The target is a WXG100 family type VII secretion target from a Lachnospiraceae bacterium.

Target sequence: MATKAGIEFNFRKAMNQADQIDNLANNLSNLSRSRFAGTMQGISASWKGDNASLYLGKGERLQGNMDGSASELHSIASDIRTVARRLYRAEMAALEIAMRREY

Starting binder sequence: MSEEDRRAIKRDLEKLDEILAKIRGTAAQVLRTGEEILELAGGNEDLREASRRLAEISASLIEIHDELSEVVDDIERAFEEAAS

Predicted starting complex, target first:
């Protein structure tokens, strides 16, 4: 049987994990847009030619993939919160009904 | 290509190595977070699916890491060939 304390703990834990996912997404986006892009631009300023263009182009695709992963992480965090809230409400409502049976 | 350009590229390659380490660390943290969500999920299919999506993103980050590592290696080889 679920207890009120157990229901609240699971809800808070899920919400904390969603926050962690958003933090990871923000860190990944900063890594991609600030550090990686800046480093690739630095290489582009110093290295020219067909080989440079090839490898810098691969870098731009990889940057896009990092940005896509960050966006998906934010989406997952949002979905987790929605599910966690739904579960919390359902479990608390079920507990309330069970407890009212005593009276 | 100037000597200053060569030094700047070497510094930027070192920055790419640092970025590689951060990608790998982020992939590990995403995977661990997915494992925590799975542990909480019980029979809830929506949370189990979220855990699977997190594992897929972790694998994608490892692929990005591996491809970038290959790019770094290729750049280093290109500079070694130019030095001879």

All structures and effects on binding described here come from computation and have not been tested experimentally.

The first candidate carries L54Q and I75F, and its predicted association with the target is strongly disfavored relative to the starting design. Binder Q54 still meets target I21 and I76, but places a polar amide against hydrophobic side chains, a likely cost. Binder F75 leaves target W47 for I43 and Y55. The binder shifts, and its D46 loses a salt bridge to target R86.

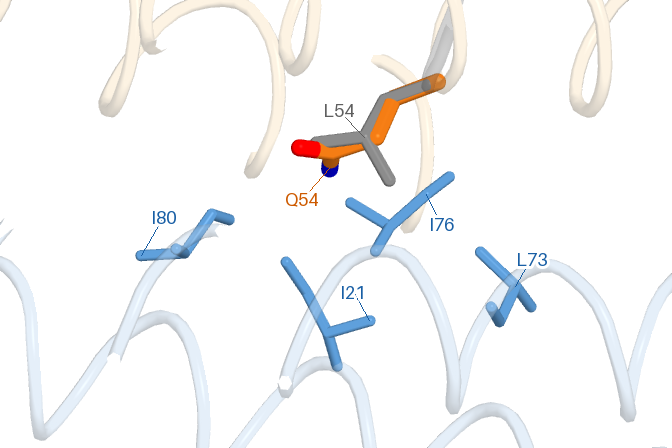
Binder change L54Q with target I21, L73, I76 and I80; close-ups show the old side chain in gray, the new one in orange and target residues in blue. The close-ups each come from a single predicted structure, whose polar contacts are dashed; the text follows the consensus of the predictions, so the two can differ.

With E18K and I64F, predicted binding drops sharply. On the binder's first helix, lysine replaces the glutamate that paired with target R35, plausibly turning attraction into repulsion, and binder K22 also loses contact with that arginine. On the second helix, F64 keeps target L62 and M66 but loses N65.

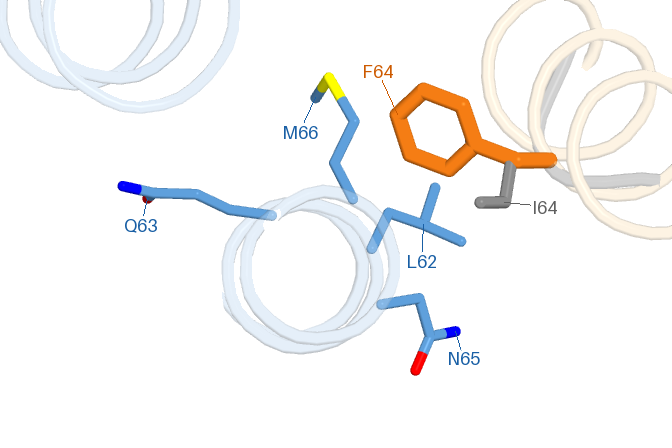
Binder change I64F with target L62, Q63, N65 and M66.

For D46E and D74E, modeled binding improves, and this candidate becomes the best design so far. Binder E46 retains the contact with target V83 and the salt bridge to R86. Binder E74, one methylene longer than aspartate, keeps target Y55, reaches W47 and forms a hydrogen bond with N51. The added reach may help, although neither change is tested alone.

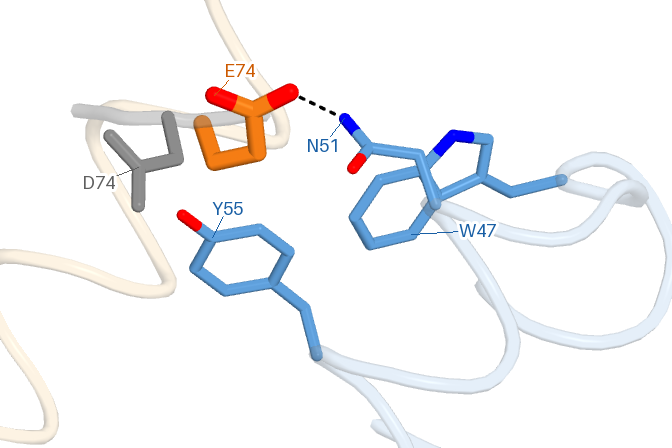
Binder change D74E with target W47, N51 and Y55.

The D5T and L16K candidate is predicted to associate much less readily than the best design so far. Binder T5 makes firmer contact with target S46. However, binder L16 lay against target F36, T39, M40 and I43, whereas lysine only grazes T39 and M40. This largely nonpolar patch probably accommodates a charge poorly.

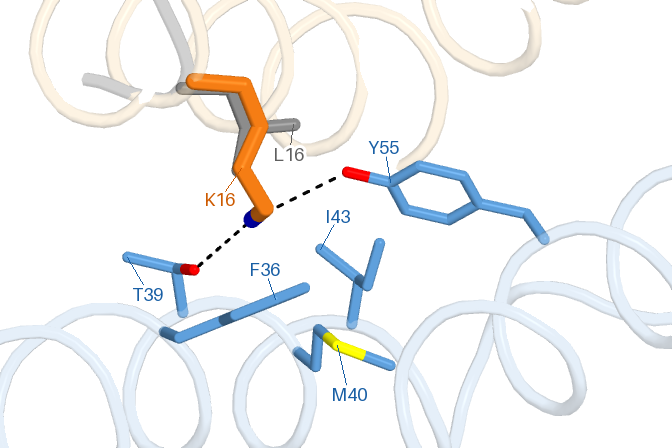
Binder change L16K with target F36, T39, M40, I43 and Y55.

The computed outcome of I57T with F79K is essentially flat, and neither is kept. Binder position 57 gives up target E72 and L73, while position 79 gives up S46 and W47. The binder adopts a different pose, with T57 brushing target L24, so this result says little about either position in the original arrangement.

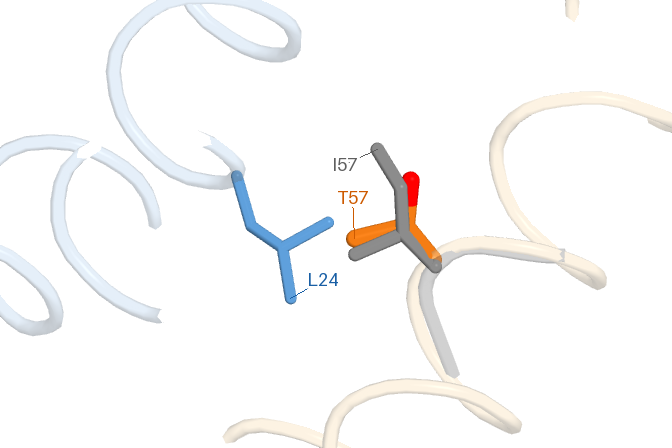
Binder change I57T with target L24, the old binder being laid onto the new pose.

For the binder carrying I37Q and I57W, predicted association is strongly disfavored. Binder Q37 loses target Q17 and leaves a polar group against I80. The bulky binder W57 keeps target E72 but trades L73 for S69. Binder L47 also separates from target I80, suggesting poorer coverage of the hydrophobic surface.

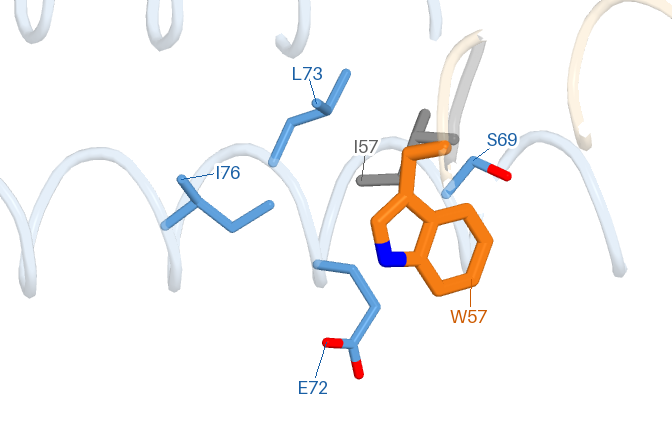
Binder change I57W with target S69, E72, L73 and I76.

With K15R and E74D, predicted binding goes down. Binder position 15 only skims target T39 with either side chain. Returning to aspartate at binder position 74 preserves contact with target Y55 but removes those with W47 and N51, consistent with a preference for the longer glutamate.

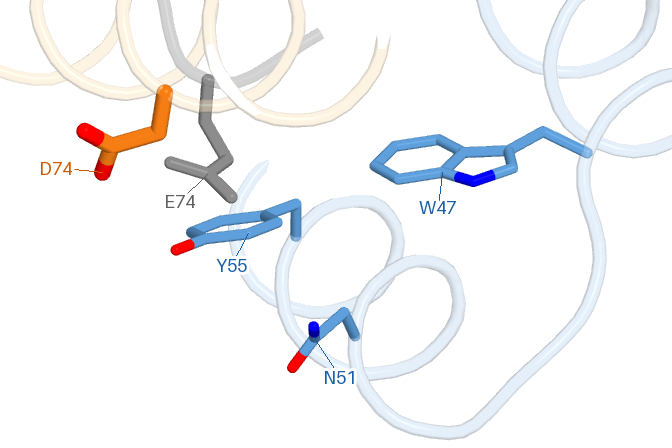
Binder change E74D with target W47, N51 and Y55.

For L61I and E74P, modeled binding deteriorates greatly. Binder I61 keeps target L28 and adds M66, while P74 retains only Y55. Proline lacks a backbone amide hydrogen and may distort the second helix. The pose shifts, and the salt bridge between binder E18 and target R35 breaks.

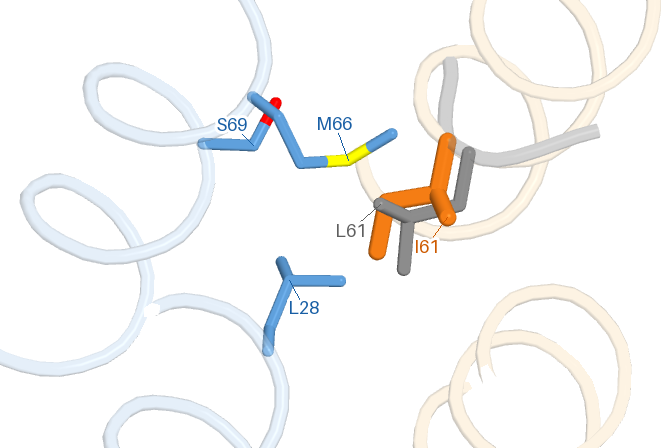
Binder change L61I with target L28, M66 and S69.

The A50L and E74W candidate is expected to associate less readily than the best design so far. Binder L50 adds target D79 to its contact with I80, and W74 lies against target W47, N51 and Y55 without the former hydrogen bond. Binder L47 moves from target I80 to L87, and binder R53 loses its salt bridge to target E72, so the added bulk may displace useful neighbors.

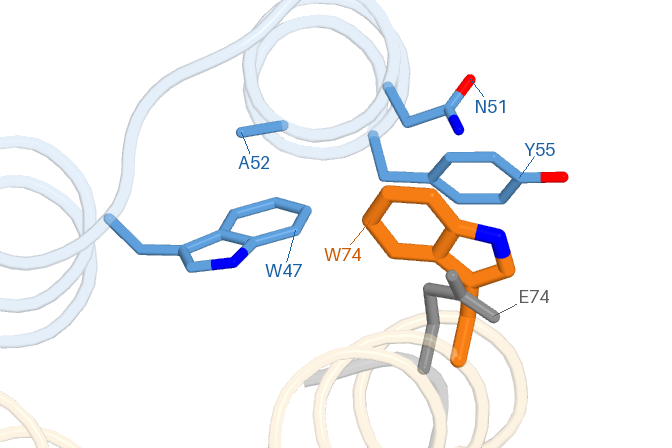
Binder change E74W with target W47, N51, A52 and Y55.

The computed effect of E46D with V71D is negative for binding. The shorter binder D46 keeps target V83 but loses the salt bridge to R86. Binder D71 stays against target Y55 and forms a salt bridge with K58, which valine merely touched. That new pair apparently cannot offset the losses, which include binder E74's contacts with target W47 and N51.

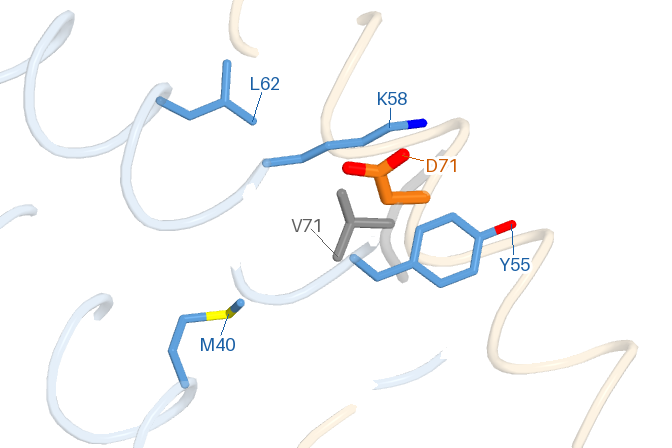
Binder change V71D with target M40, Y55, K58 and L62.

For the binder carrying D5N and V30I, predicted association is on par with the best design so far, which is retained. Binder N5 sits more closely against target S46, and I30 adds target L24 to its contact with L73. Binder E74 again loses target W47 and N51, so those contacts may be dispensable or compensated here.

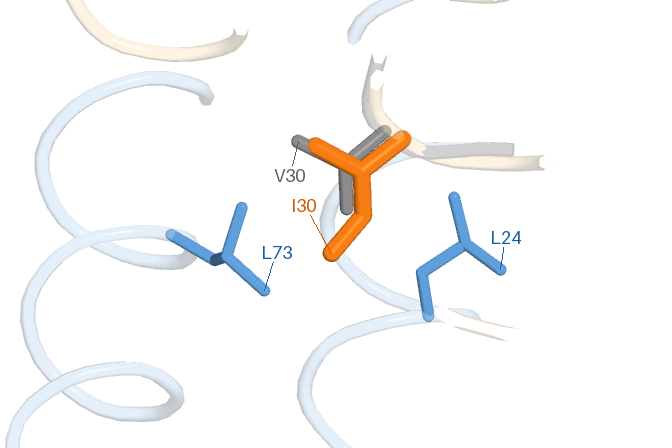
Binder change V30I with target L24 and L73.

With I37N and L61E, predicted binding falls steeply. Binder N37 largely withdraws from target Q17 and I80. Binder E61 gains a hydrogen bond to target S69 but brings a charge beside L28. Both changes replace hydrophobic side chains with polar ones, and the cost of shielding these from water probably outweighs the new bond.

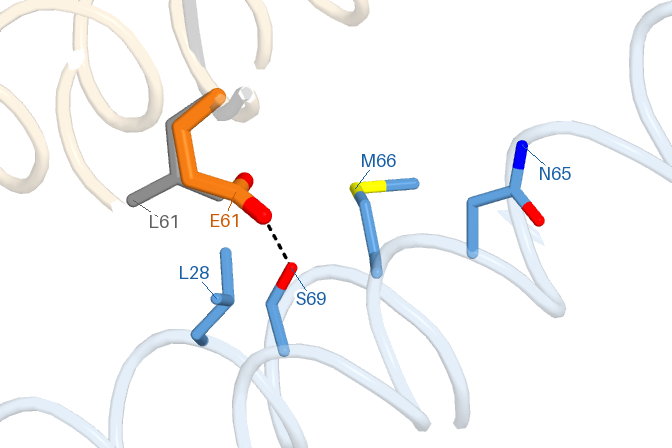
Binder change L61E with target L28, N65, M66 and S69.

For L16M and E67W, modeled binding deteriorates markedly. Binder M16 keeps target F36, T39 and M40 but loses I43, while W67 adds target K58 to its contact with L62. Binder L47 and E74 also lose contacts, but these modest differences do not explain the size of the decline.

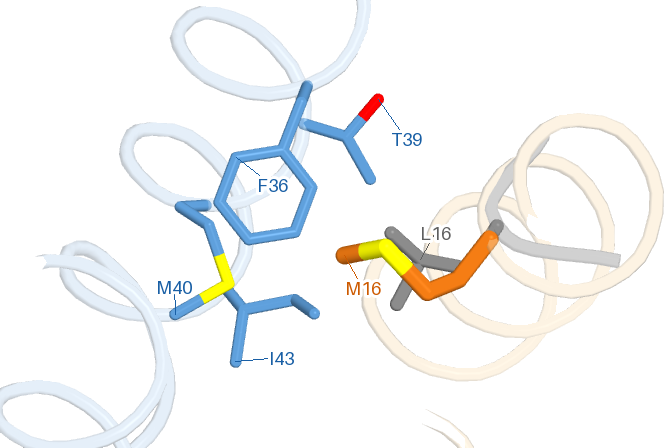
Binder change L16M with target F36, T39, M40 and I43.

The L40W and V71D candidate is predicted to associate less readily than the best design so far. Binder position 40 loses target K13 and A14, position 71 loses Y55 and K58, and neither finds a stable partner. The pose shifts, perhaps because tryptophan is too large for its site, and binder L16 leaves target M40 and I43.

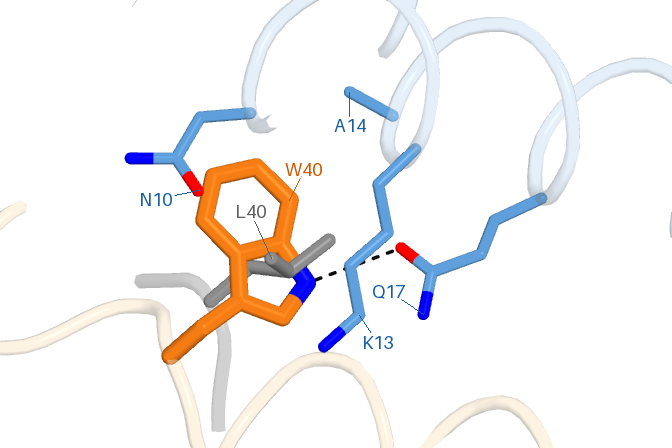
Binder change L40W with target N10, K13, A14 and Q17.

The computed outcome of E45R with I57T is about neutral, and neither is carried forward. Binder position 45 has no lasting target contact with either charge. Binder T57 loses target E72 and L73 without an evident penalty, suggesting that isoleucine is not essential there.

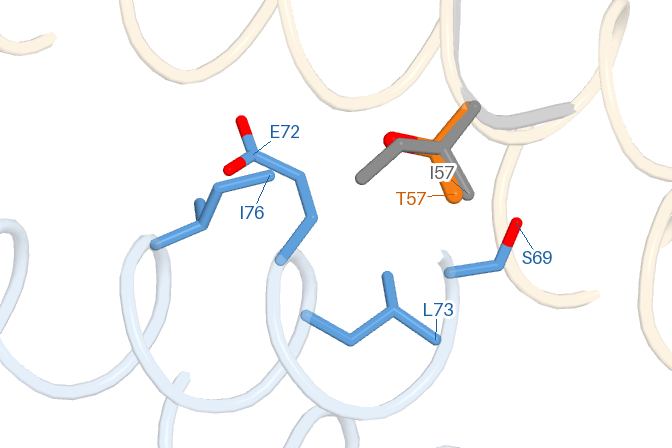
Binder change I57T with target S69, E72, L73 and I76.

For the binder carrying T33I and I75M, predicted association is favored over the best design so far, and both changes are kept. Binder I33 trades target Q17 for Q20 and offers I21 a fully nonpolar partner. The flexible binder M75 keeps target I43 and W47 and also reaches Y55. Better hydrophobic fit at either site could account for the gain.

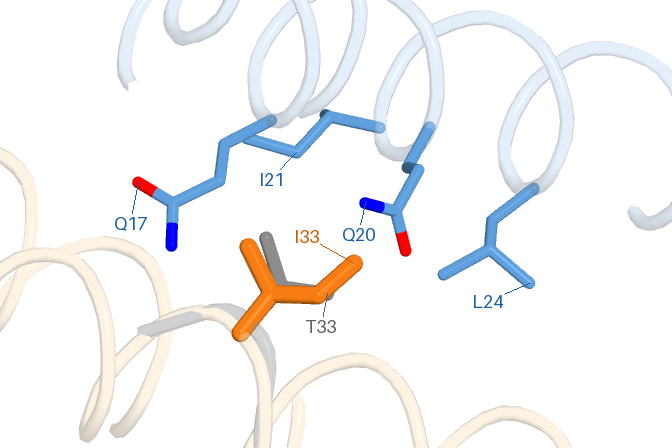
Binder change T33I with target Q17, Q20, I21 and L24.

The best design overall combines T33I, D46E, D74E and I75M, and is predicted to bind better than the starting design, with a confidently modeled interface.

Final binder sequence: MSEEDRRAIKRDLEKLDEILAKIRGTAAQVLRIGEEILELAGGNEELREASRRLAEISASLIEIHDELSEVVDEMERAFEEAAS

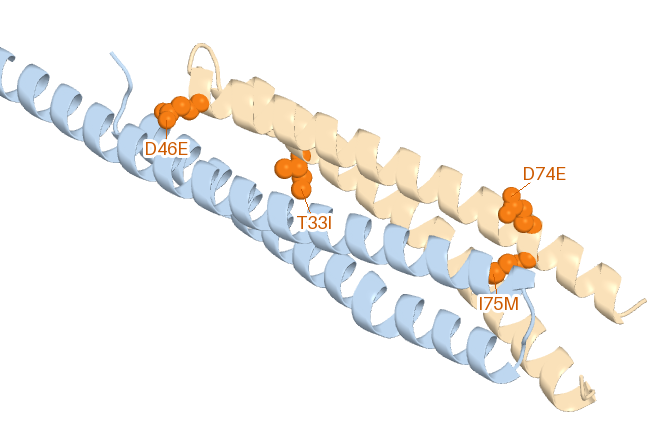
The final complex, with the target in pale blue, the binder in pale orange and side chains that differ from the start as orange spheres.

The predictions favor a binder whose two helices cover the target's long hydrophobic surface with mostly aliphatic side chains, although paired changes leave individual contributions uncertain. Binder L16 covers target F36 and M40, I33 and L54 meet I21, I37 meets I80, L61 meets L28, and M75 spans I43, W47 and Y55.

Around this core, the models favor complementary charges. Binder E18 pairs with target R35, E46 with R86, and R53 with E72 and D79. Glutamate is also preferred at binder position 74, where the final model pairs it with target K58 instead of N51. Binder positions 5, 30, 45 and 57 appear to tolerate the changes N5, I30, R45 and T57.

The predictions argue against polar or charged residues at binder positions 16, 37, 54 and 61, lysine at 18, aspartate at 71 and proline within the second helix. Every candidate that introduces tryptophan or phenylalanine is also predicted to bind less well, so the favored design gains its fit from modestly larger side chains that leave the existing salt bridges intact.